Researcher: The target is a DUF4332 domain-containing protein from Cyanobacteriota, with this sequence: MHYKPTPHRTNQPQRKGSAPARLKSANWLLSQLPGLSEPDQAKLRSLNITTTHQLLKTAWTATAREALATQLNLHLQHVQKWVALADLARVPSVGCQYNGLLLHAGVATVERLAQLQAGQLHRQILKLQVTMMQRPDLCPNAGEIAHWIQQAKLLVVYERQP

The starting antibody Fv, its heavy (HC) and light (LC) chains each numbered sequentially, is: VH: EVQLVESGGGLVQPGGSLRLSCAASGYTISEYGMNWVRQAPGKGLEWVGMILPGANYIRYNQKFKDRFTISVDKSKNTLYLQMNSLRAEDTAVYYCARESKRGYLAYLAYWGQGTLVTVSS VL: DIQMTQSPSSLSASVGDRVTITCRASKTIFFGLAWYQQKPGKAPKLLIYSISNLQSGVPSRFSGSGSGTDFTLTISSLQPEDFATYYCQQGLTLPLTFGQGTKVEIK

Modelled complex:
Amino acid sequence: MHYKPTPHRTNQPQRKGSAPARLKSANWLLSQLPGLSEPDQAKLRSLNITTTHQLLKTAWTATAREALATQLNLHLQHVQKWVALADLARVPSVGCQYNGLLLHAGVATVERLAQLQAGQLHRQILKLQVTMMQRPDLCPNAGEIAHWIQQAKLLVVYERQP
Amino acid sequence: EVQLVESGGGLVQPGGSLRLSCAASGYTISEYGMNWVRQAPGKGLEWVGMILPGANYIRYNQKFKDRFTISVDKSKNTLYLQMNSLRAEDTAVYYCARESKRGYLAYLAYWGQGTLVTVSS
Amino acid sequence: DIQMTQSPSSLSASVGDRVTITCRASKTIFFGLAWYQQKPGKAPKLLIYSISNLQSGVPSRFSGSGSGTDFTLTISSLQPEDFATYYCQQGLTLPLTFGQGTKVEIK
């Protein structure tokens, strides 16, 4: 299945008001992804890649990620990380605010996020927040995580449409 | 506009006590992690502690745990630092700072101007 | 506790120079790295959060990079107003910890 973005919003995704069957995939400037340096942004910009949707369009498949890594003279791991962050950020309630947390918790794709149960993911993230971070006060609540999963499911359904 | 204004600094004798205030405006103080950070003259930044008033969650840098107390008066939208048994090495500028609500990481987006505490005989 | 070690502790550079400051964490901090600028007599100012994200109003000559335990702040073309002390800070876990600072002096 080729990447097919939903009809997307501008750089500031809205959390509510969308029709249930037409959730807009959020699109971000690459400068908003955590950990993507300005030198690497400049390399991507030279390839006309400045947004997360453009990155995903260019590097959706494993072969395309390898090609991009070769083009940029970087390890494939770096490109895989950027693509994972960009993919997760498509979920409006996740965005660039929580894409890094999901990746740290072992969730690397919207497709995987859509398959999880909210209670299970919440416990997994809370364990991370308590044992490694000592900031349980910053853990997203179960309702927020259920919202992430619901939006992920909507994006996956749109990608399956002909 | 978010503003933080510290007050209550001054000269105090070793062994004395002092209470610092941080008046917050432009937001409700109970909604954000509030931090105290200090800086001794010519030295770097040192985290003192934090409070999230809405969750009754308070944490201290262990070196201050028994001498310093952080509290909030929600009706005055004001953060406090009570400092007891003061020592010369507590001489510093004390800043209050608000955490950002940008997800799961803590960084300090808003700072007051600081208030100087001098502990000297 | 996670210790943050900056280098160098001070440097001198000319206007227009590229300046690089490094910060090393004693444990992985994932994306939890921020940079602050402090001018004499002023409070610190947040420059960069989440390793590489510029805070609103920060000039694009500032950039952050790195991962895991090793991080870099770069000023691509030093300006006279960049005379300041710079601090890294990890925000992943309590206690919040800062590097010891890097003083940048303009020649």

Modeller: Every structure and binding effect here is a computational prediction, not a measurement.

Researcher: Does the mutant with serine in place of HC Gly103, arginine in place of LC Ser52 and threonine in place of LC Leu92 improve binding?

Modeller: No, a large regression is predicted, with no reliable bound structure. In CDR-L2, LC Ser52 hydrogen-bonds to the backbone of target Gly35 and Leu36, a close fit that arginine may crowd. But LC Leu92 rests against target Met133 and HC Gly103 grazes the target too, so blame can't be assigned.

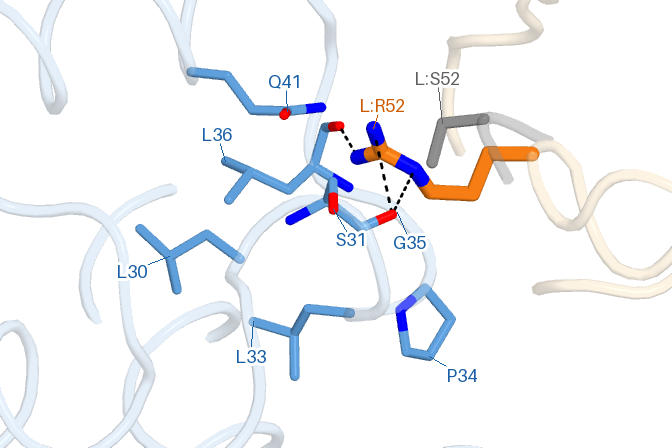
Arginine in place of LC Ser52 near target Gly35 and Leu36, with the old side chain gray, the new one orange and target residues blue. Each close-up shows one of several predicted models, with close polar atoms joined by dashes; a bond that most other predictions lack is treated as absent in the text.

Researcher: How does binding shift with glutamate in place of LC Ser50, aspartate in place of LC Asn53 and valine in place of LC Leu92?

Modeller: It shifts sharply downward in the prediction, and the complex becomes uncertain. LC Ser50 pairs backbone to backbone with target Gly35, while LC Asn53 hydrogen-bonds to the backbone of target Ser31, Gln32 and Leu33. Carboxylates would be poor partners for backbone carbonyls there, though the shorter valine could also matter.

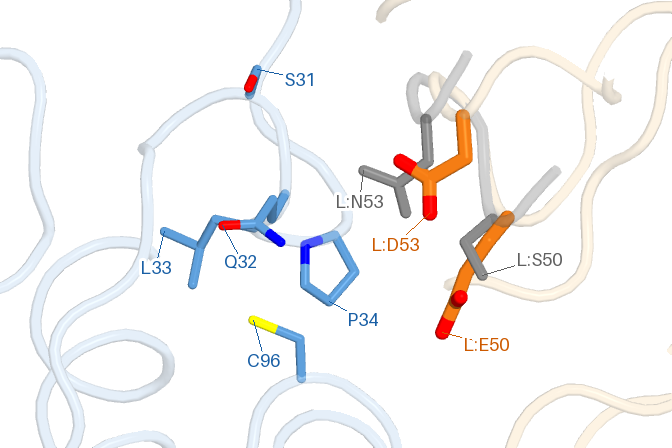
Aspartate in place of LC Asn53 and glutamate in place of LC Ser50, with target Ser31 to Pro34.

Researcher: Is glutamine in place of both HC Tyr57 and LC Phe30, with methionine in place of LC Leu94, likely to hurt?

Modeller: No, the predicted interaction stays about the same. HC Gln57 loses tyrosine's hydrogen bond to target Gln134, and LC Thr93 loses its bond to target Met133. Meanwhile LC Gln30 adds one to target His104, and LC Met94 forms a backbone bond with target Met133. These may offset each other. None of the mutations is kept.

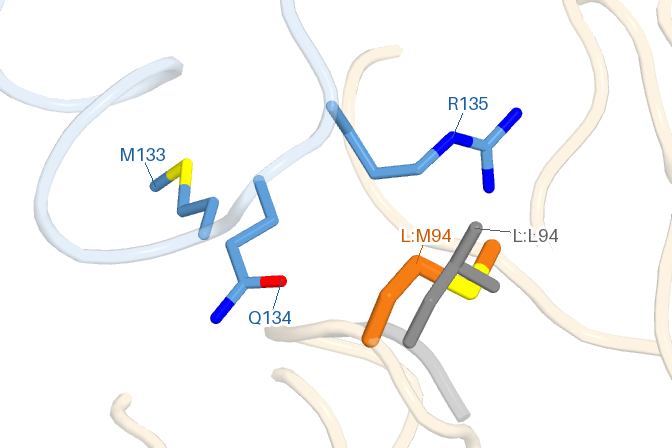
Methionine in place of LC Leu94, with target Met133, Gln134 and Arg135.

Researcher: Would you expect weaker binding with isoleucine in place of HC Tyr57, glutamate in place of HC Ala109 and serine in place of LC Thr93?

Modeller: No, better binding is expected, and this becomes the best design so far. The contacts don't explain why. In CDR-H2, HC Ile57 holds on to target Asp137 but gives up Gln134 and Pro136. LC Ser93 still touches target Met133, without threonine's hydrogen bond, and HC position 109 makes no lasting contact with either side chain.

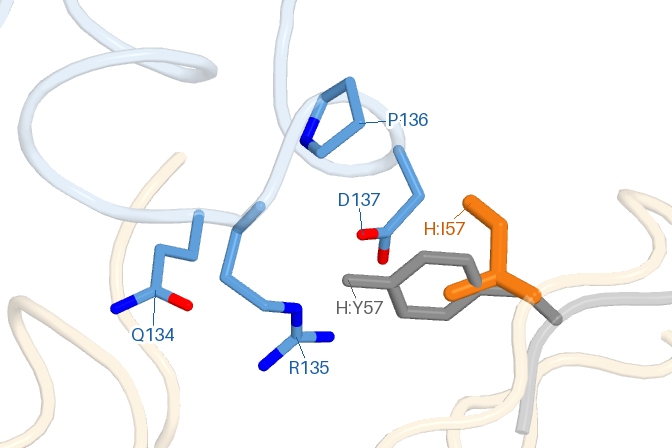
Isoleucine in place of HC Tyr57, with target Gln134 to Asp137.

Researcher: Is glutamate in place of LC Ser52 an improvement on that?

Modeller: No, it is a large predicted regression, leaving no dependable binding arrangement. This mutation comes alone, so it is responsible. Serine's small hydroxyl suits the backbone of target Gly35 and Leu36, whereas glutamate is probably too long and cannot donate a hydrogen bond.

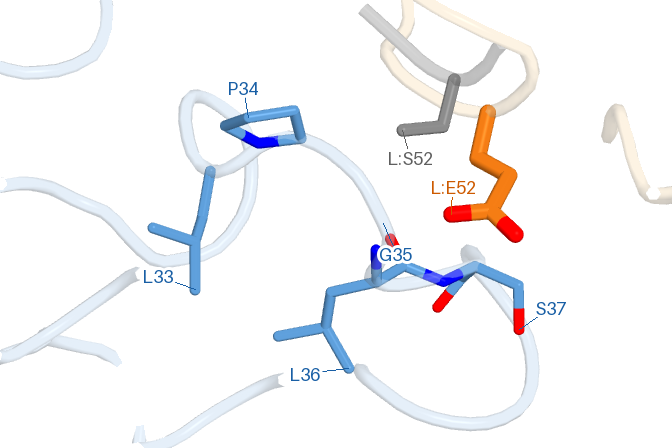
Glutamate in place of LC Ser52, with target Leu33 to Ser37.

Researcher: Which way does binding move with lysine in place of HC Ala55, tyrosine in place of HC Ile57 and phenylalanine in place of HC Tyr107?

Modeller: Upward, by the prediction, so all three enter the best design so far. The restored HC Tyr57 regains its bond to the backbone of target Gln134 and lies against Pro136 and Asp137. HC Lys55 just reaches that aspartate, which alanine did not, and opposite charges may help. HC position 107 has no persistent contact before or after. The credit can't be divided.

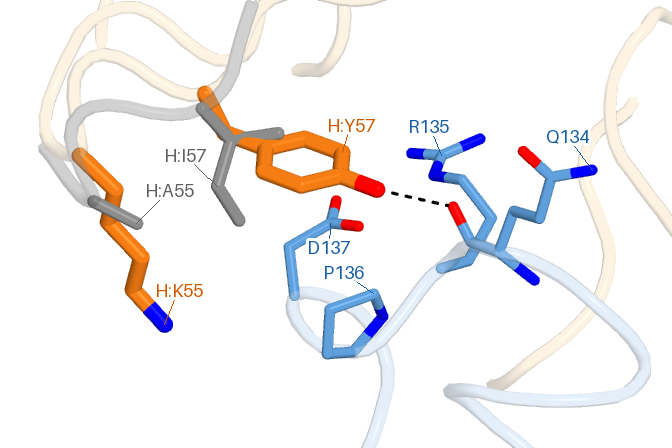
Tyrosine in place of HC Ile57 and lysine in place of HC Ala55, with target Gln134 to Asp137.

Researcher: Might tyrosine in place of HC Gly103, glutamate in place of HC Leu105 and isoleucine in place of LC Leu92 hurt the interaction?

Modeller: Yes, they are predicted to hurt it badly, and no credible complex emerges. In CDR-H3, HC Gly103 and HC Leu105 both skim target Leu138, where a ring or a charge may fit poorly. LC Leu92, against target His104 and Met133, also changes shape, so the cause is unresolved.

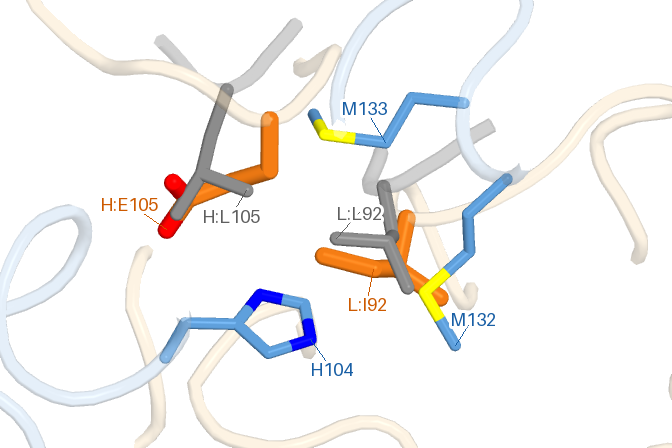
Isoleucine in place of LC Leu92 and glutamate in place of HC Leu105, with target His104, Met132 and Met133.

Researcher: Should we anticipate poorer binding with arginine in place of HC Tyr104, leucine in place of LC Phe31 and threonine in place of LC Ser52?

Modeller: Yes, far poorer binding is anticipated, with no trustworthy placement. HC Tyr104 sits against target Gly100, Leu101 and Met133 and hydrogen-bonds to the Leu101 backbone. In CDR-L1, LC Phe31 spans target Pro34, Gly35, Lys81, Leu85, Gly100 and Leu103. These largely nonpolar surfaces plausibly favor rings, though threonine's extra methyl could also interfere.

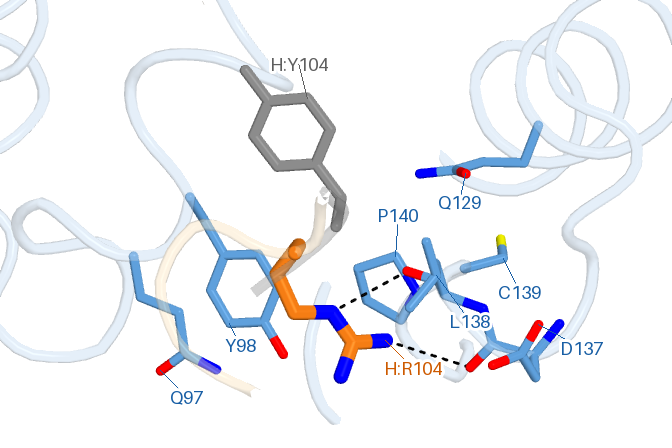
Arginine in place of HC Tyr104, with target Gln97, Tyr98, Gln129 and Asp137 to Pro140.

Researcher: Do valine in place of HC Tyr104, glycine in place of LC Leu92 and glutamate in place of LC Ser93 improve matters?

Modeller: No, predicted binding falls steeply, and the docking is unreliable. All three original residues touch target Met133. Shrinking two and charging the third probably strips that methionine of its hydrophobic cover.

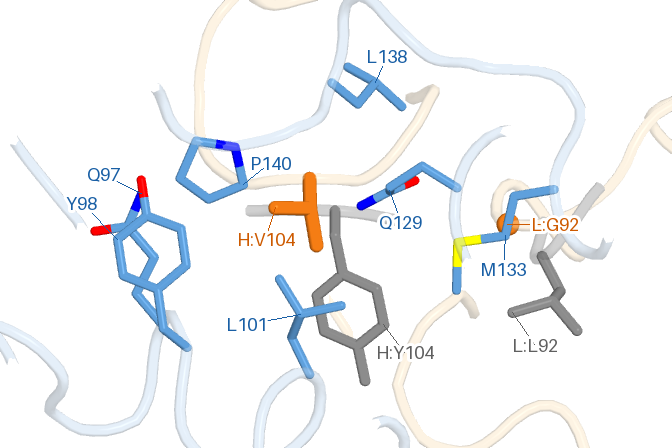
Valine in place of HC Tyr104 and glycine in place of LC Leu92, with target Tyr98, Leu101 and Met133.

Researcher: How does binding shift, if at all, with tyrosine in place of LC Ile51?

Modeller: The modelled shift is far downward. Tyrosine keeps isoleucine's contact with target Gly35 and adds a hydrogen bond to target Lys81, but neighboring LC Ser50 loses its backbone bond to Gly35. The ring seems to disturb a pairing worth more than the new bond.

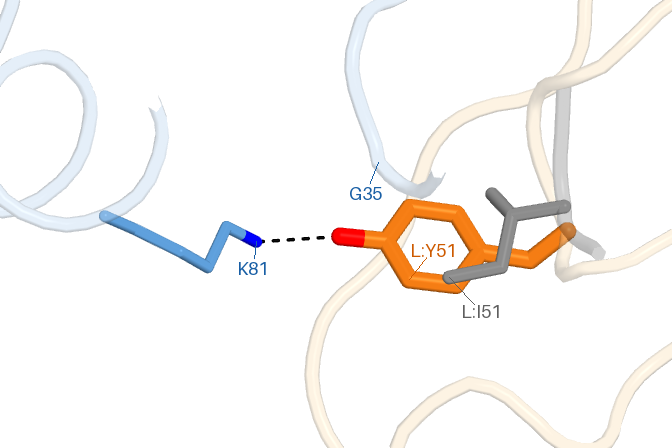
Tyrosine in place of LC Ile51, with target Gly35 and Lys81.

Researcher: Are histidine in place of HC Leu105, leucine in place of LC Phe31 and isoleucine in place of LC Leu92 likely to do harm?

Modeller: Yes, considerable harm is predicted. LC Leu31 retains only target Pro34 and Gly100 from phenylalanine's broad footprint. LC Ile92 trades target His104 for Met132, and HC His105 only brushes the surface. HC Tyr104 also loses its bond to target Leu101. The missing ring is a plausible cause, but isn't isolated.

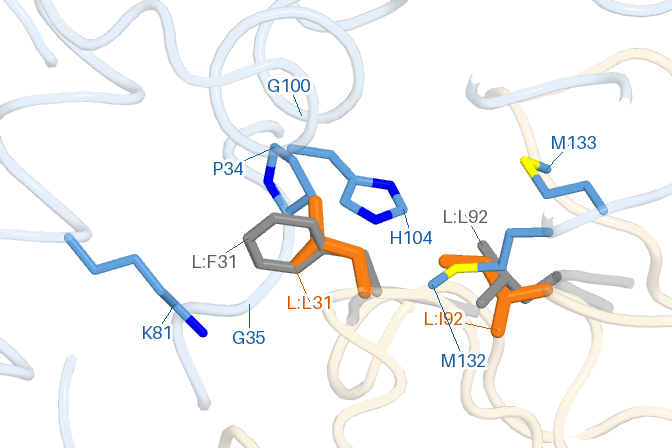
Leucine in place of LC Phe31 and isoleucine in place of LC Leu92, with target Pro34, Gly100, His104, Met132 and Met133.

Researcher: Would aspartate in place of LC Ser50, valine in place of LC Ile51 and arginine in place of LC Leu94 bind less well than the best design so far?

Modeller: Yes, much weaker binding is expected, without a convincing bound structure. LC Ser50 and LC Ile51 both meet target Gly35, so that fit may suffer. In CDR-L3, LC Leu94 bonds through its backbone to target Met133 and Gln134 and leans on Arg135, which could repel another arginine.

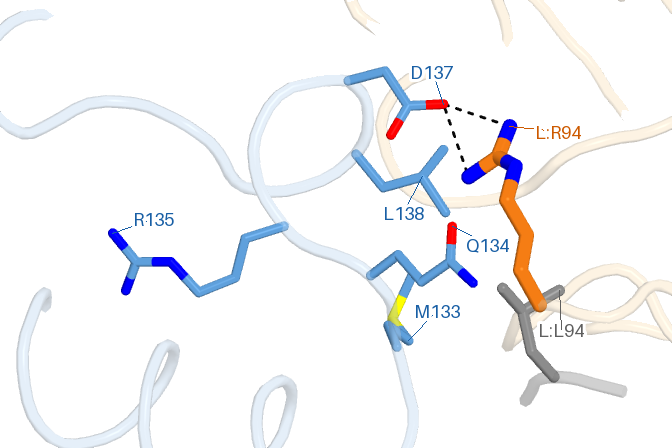
Arginine in place of LC Leu94, with target Met133, Gln134 and Arg135.

Researcher: Is there an improvement with isoleucine in place of HC Tyr104, tyrosine in place of HC Leu105 and phenylalanine in place of LC Leu94?

Modeller: No, the prediction is a large regression. HC Ile104 still touches target Leu101 but cannot make tyrosine's hydrogen bond. LC Phe94 rests on target Met133, losing leucine's backbone bonds and its contact with Arg135. A new bond from HC Tyr105 to target His104 apparently doesn't compensate.

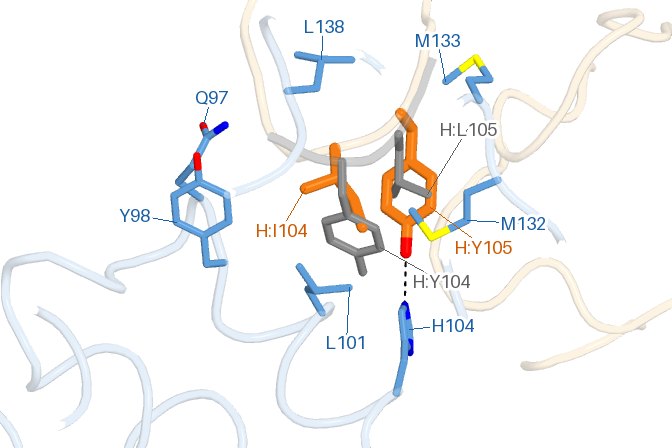
Isoleucine in place of HC Tyr104 and tyrosine in place of HC Leu105, with target Tyr98, Leu101, His104 and Met132.

Researcher: What happens to binding with asparagine in place of HC Leu52?

Modeller: Predicted binding rises, making this the best design so far. Leucine in CDR-H2 merely presses against target Asp137. Asparagine, similar in size, keeps that contact and adds a hydrogen bond, likely giving the carboxylate a more suitable partner. HC Lys55 also settles against Asp137, and HC Met50 against target Arg135.

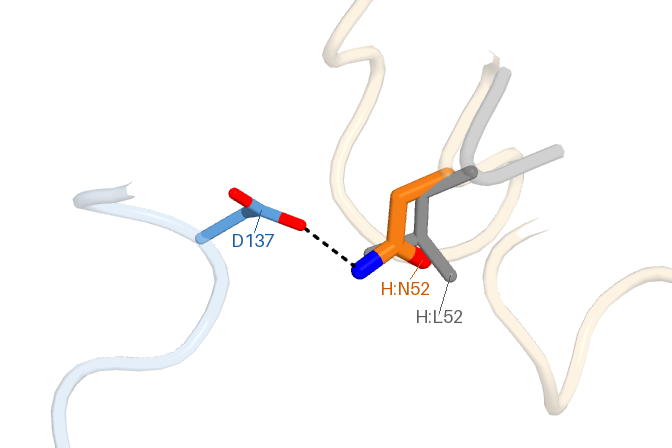
Asparagine in place of HC Leu52, with target Asp137.

Researcher: Could leucine in place of HC Gly103, histidine in place of LC Ser52 and leucine in place of LC Ser93 hurt the interaction?

Modeller: Yes, severely, according to the prediction. LC His52 lies against target Gly35, Leu36 and Ser37 without serine's hydrogen bonds. LC Ser50 loses its bond to Gly35, and HC Tyr104 its bond to target Leu101. HC Leu103 remains marginal, while LC Leu93 adds contact with target Gln134. Together, the bulkier side chains seem to displace close backbone interactions.

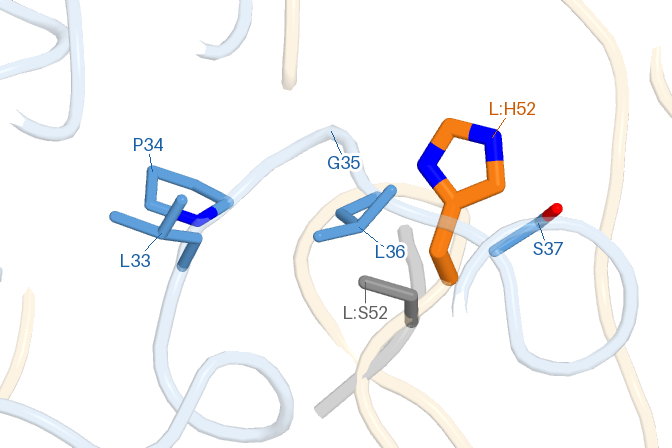
Histidine in place of LC Ser52, with target Leu33 to Ser37.

Researcher: Would one anticipate weaker binding with threonine in place of LC Ser93?

Modeller: No, comparable binding is anticipated, and serine stays. Both touch target Met133, and threonine adds hydrogen bonds to the backbone of target Met132 and Met133. Those bring no evident gain, so either small hydroxyl residue seems acceptable.

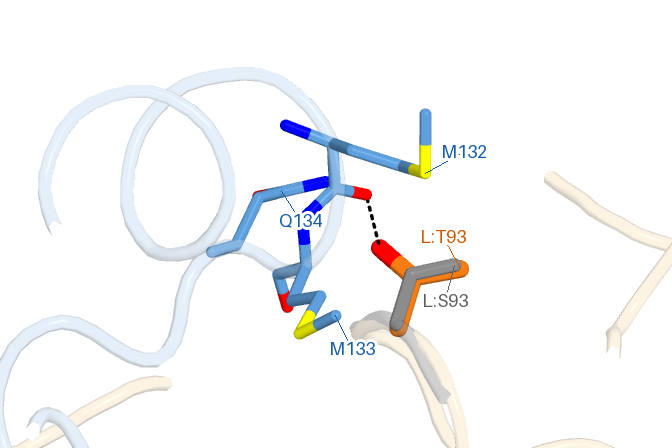
Threonine in place of LC Ser93, with target Met132, Met133 and Gln134.

Researcher: Does tyrosine in place of HC Arg102 represent an improvement?

Modeller: No, predicted binding is neither better nor worse, and arginine stays. Each only grazes target Gln97, suggesting that this CDR-H3 side chain contributes little.

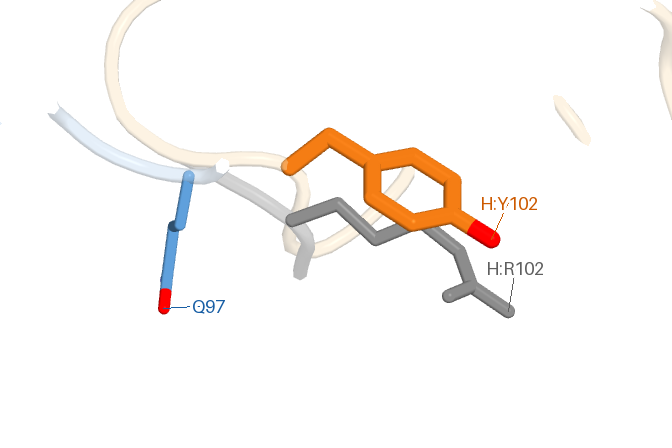
Tyrosine in place of HC Arg102, with target Gln97.

Researcher: Which design is best overall?

Modeller: The one carrying HC Asn52, Lys55, Phe107 and Glu109 with LC Ser93. It is predicted to bind far better than the start, with a confidently modelled interface: VH: EVQLVESGGGLVQPGGSLRLSCAASGYTISEYGMNWVRQAPGKGLEWVGMINPGKNYIRYNQKFKDRFTISVDKSKNTLYLQMNSLRAEDTAVYYCARESKRGYLAFLEYWGQGTLVTVSS VL: DIQMTQSPSSLSASVGDRVTITCRASKTIFFGLAWYQQKPGKAPKLLIYSISNLQSGVPSRFSGSGSGTDFTLTISSLQPEDFATYYCQQGLSLPLTFGQGTKVEIK

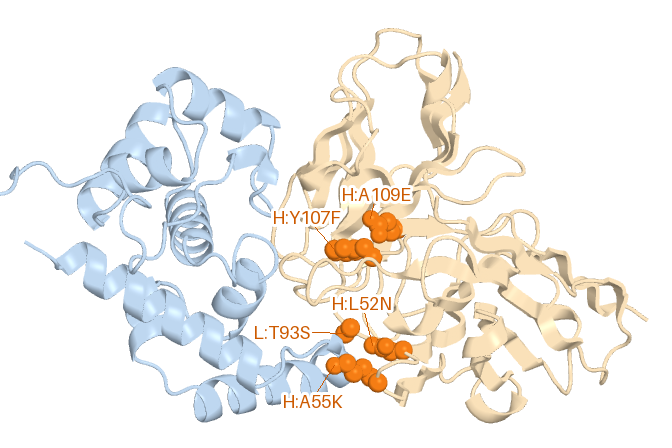
The whole final complex, with the target pale blue, the binder pale orange and side chains that differ from the start as orange spheres.

Researcher: What does this target want from a binder?

Modeller: The predictions favor a close fit to the exposed backbone from target Ser31 to Leu36, using small serines at LC 50 and 52, isoleucine at LC 51 and asparagine at LC 53. They favor aromatic rings at LC 31 and HC 104 over the surface around target Gly100, and leucine at LC 92 with a small hydroxyl residue at LC 93 against target Met133, although the evidence for the rings and the leucine comes from combined mutations.

Target Asp137 appears to want a hydrogen-bond donor at HC 52, the only gain traced to a single mutation, with HC Lys55 and Tyr57 alongside. Target Arg135 is held by a salt bridge from HC Glu99, which no mutant tests, and by LC Leu94.

The predictions argue against bulk or negative charge beside target Gly35, against replacing those rings, and against trading an established backbone hydrogen bond for a new side-chain contact.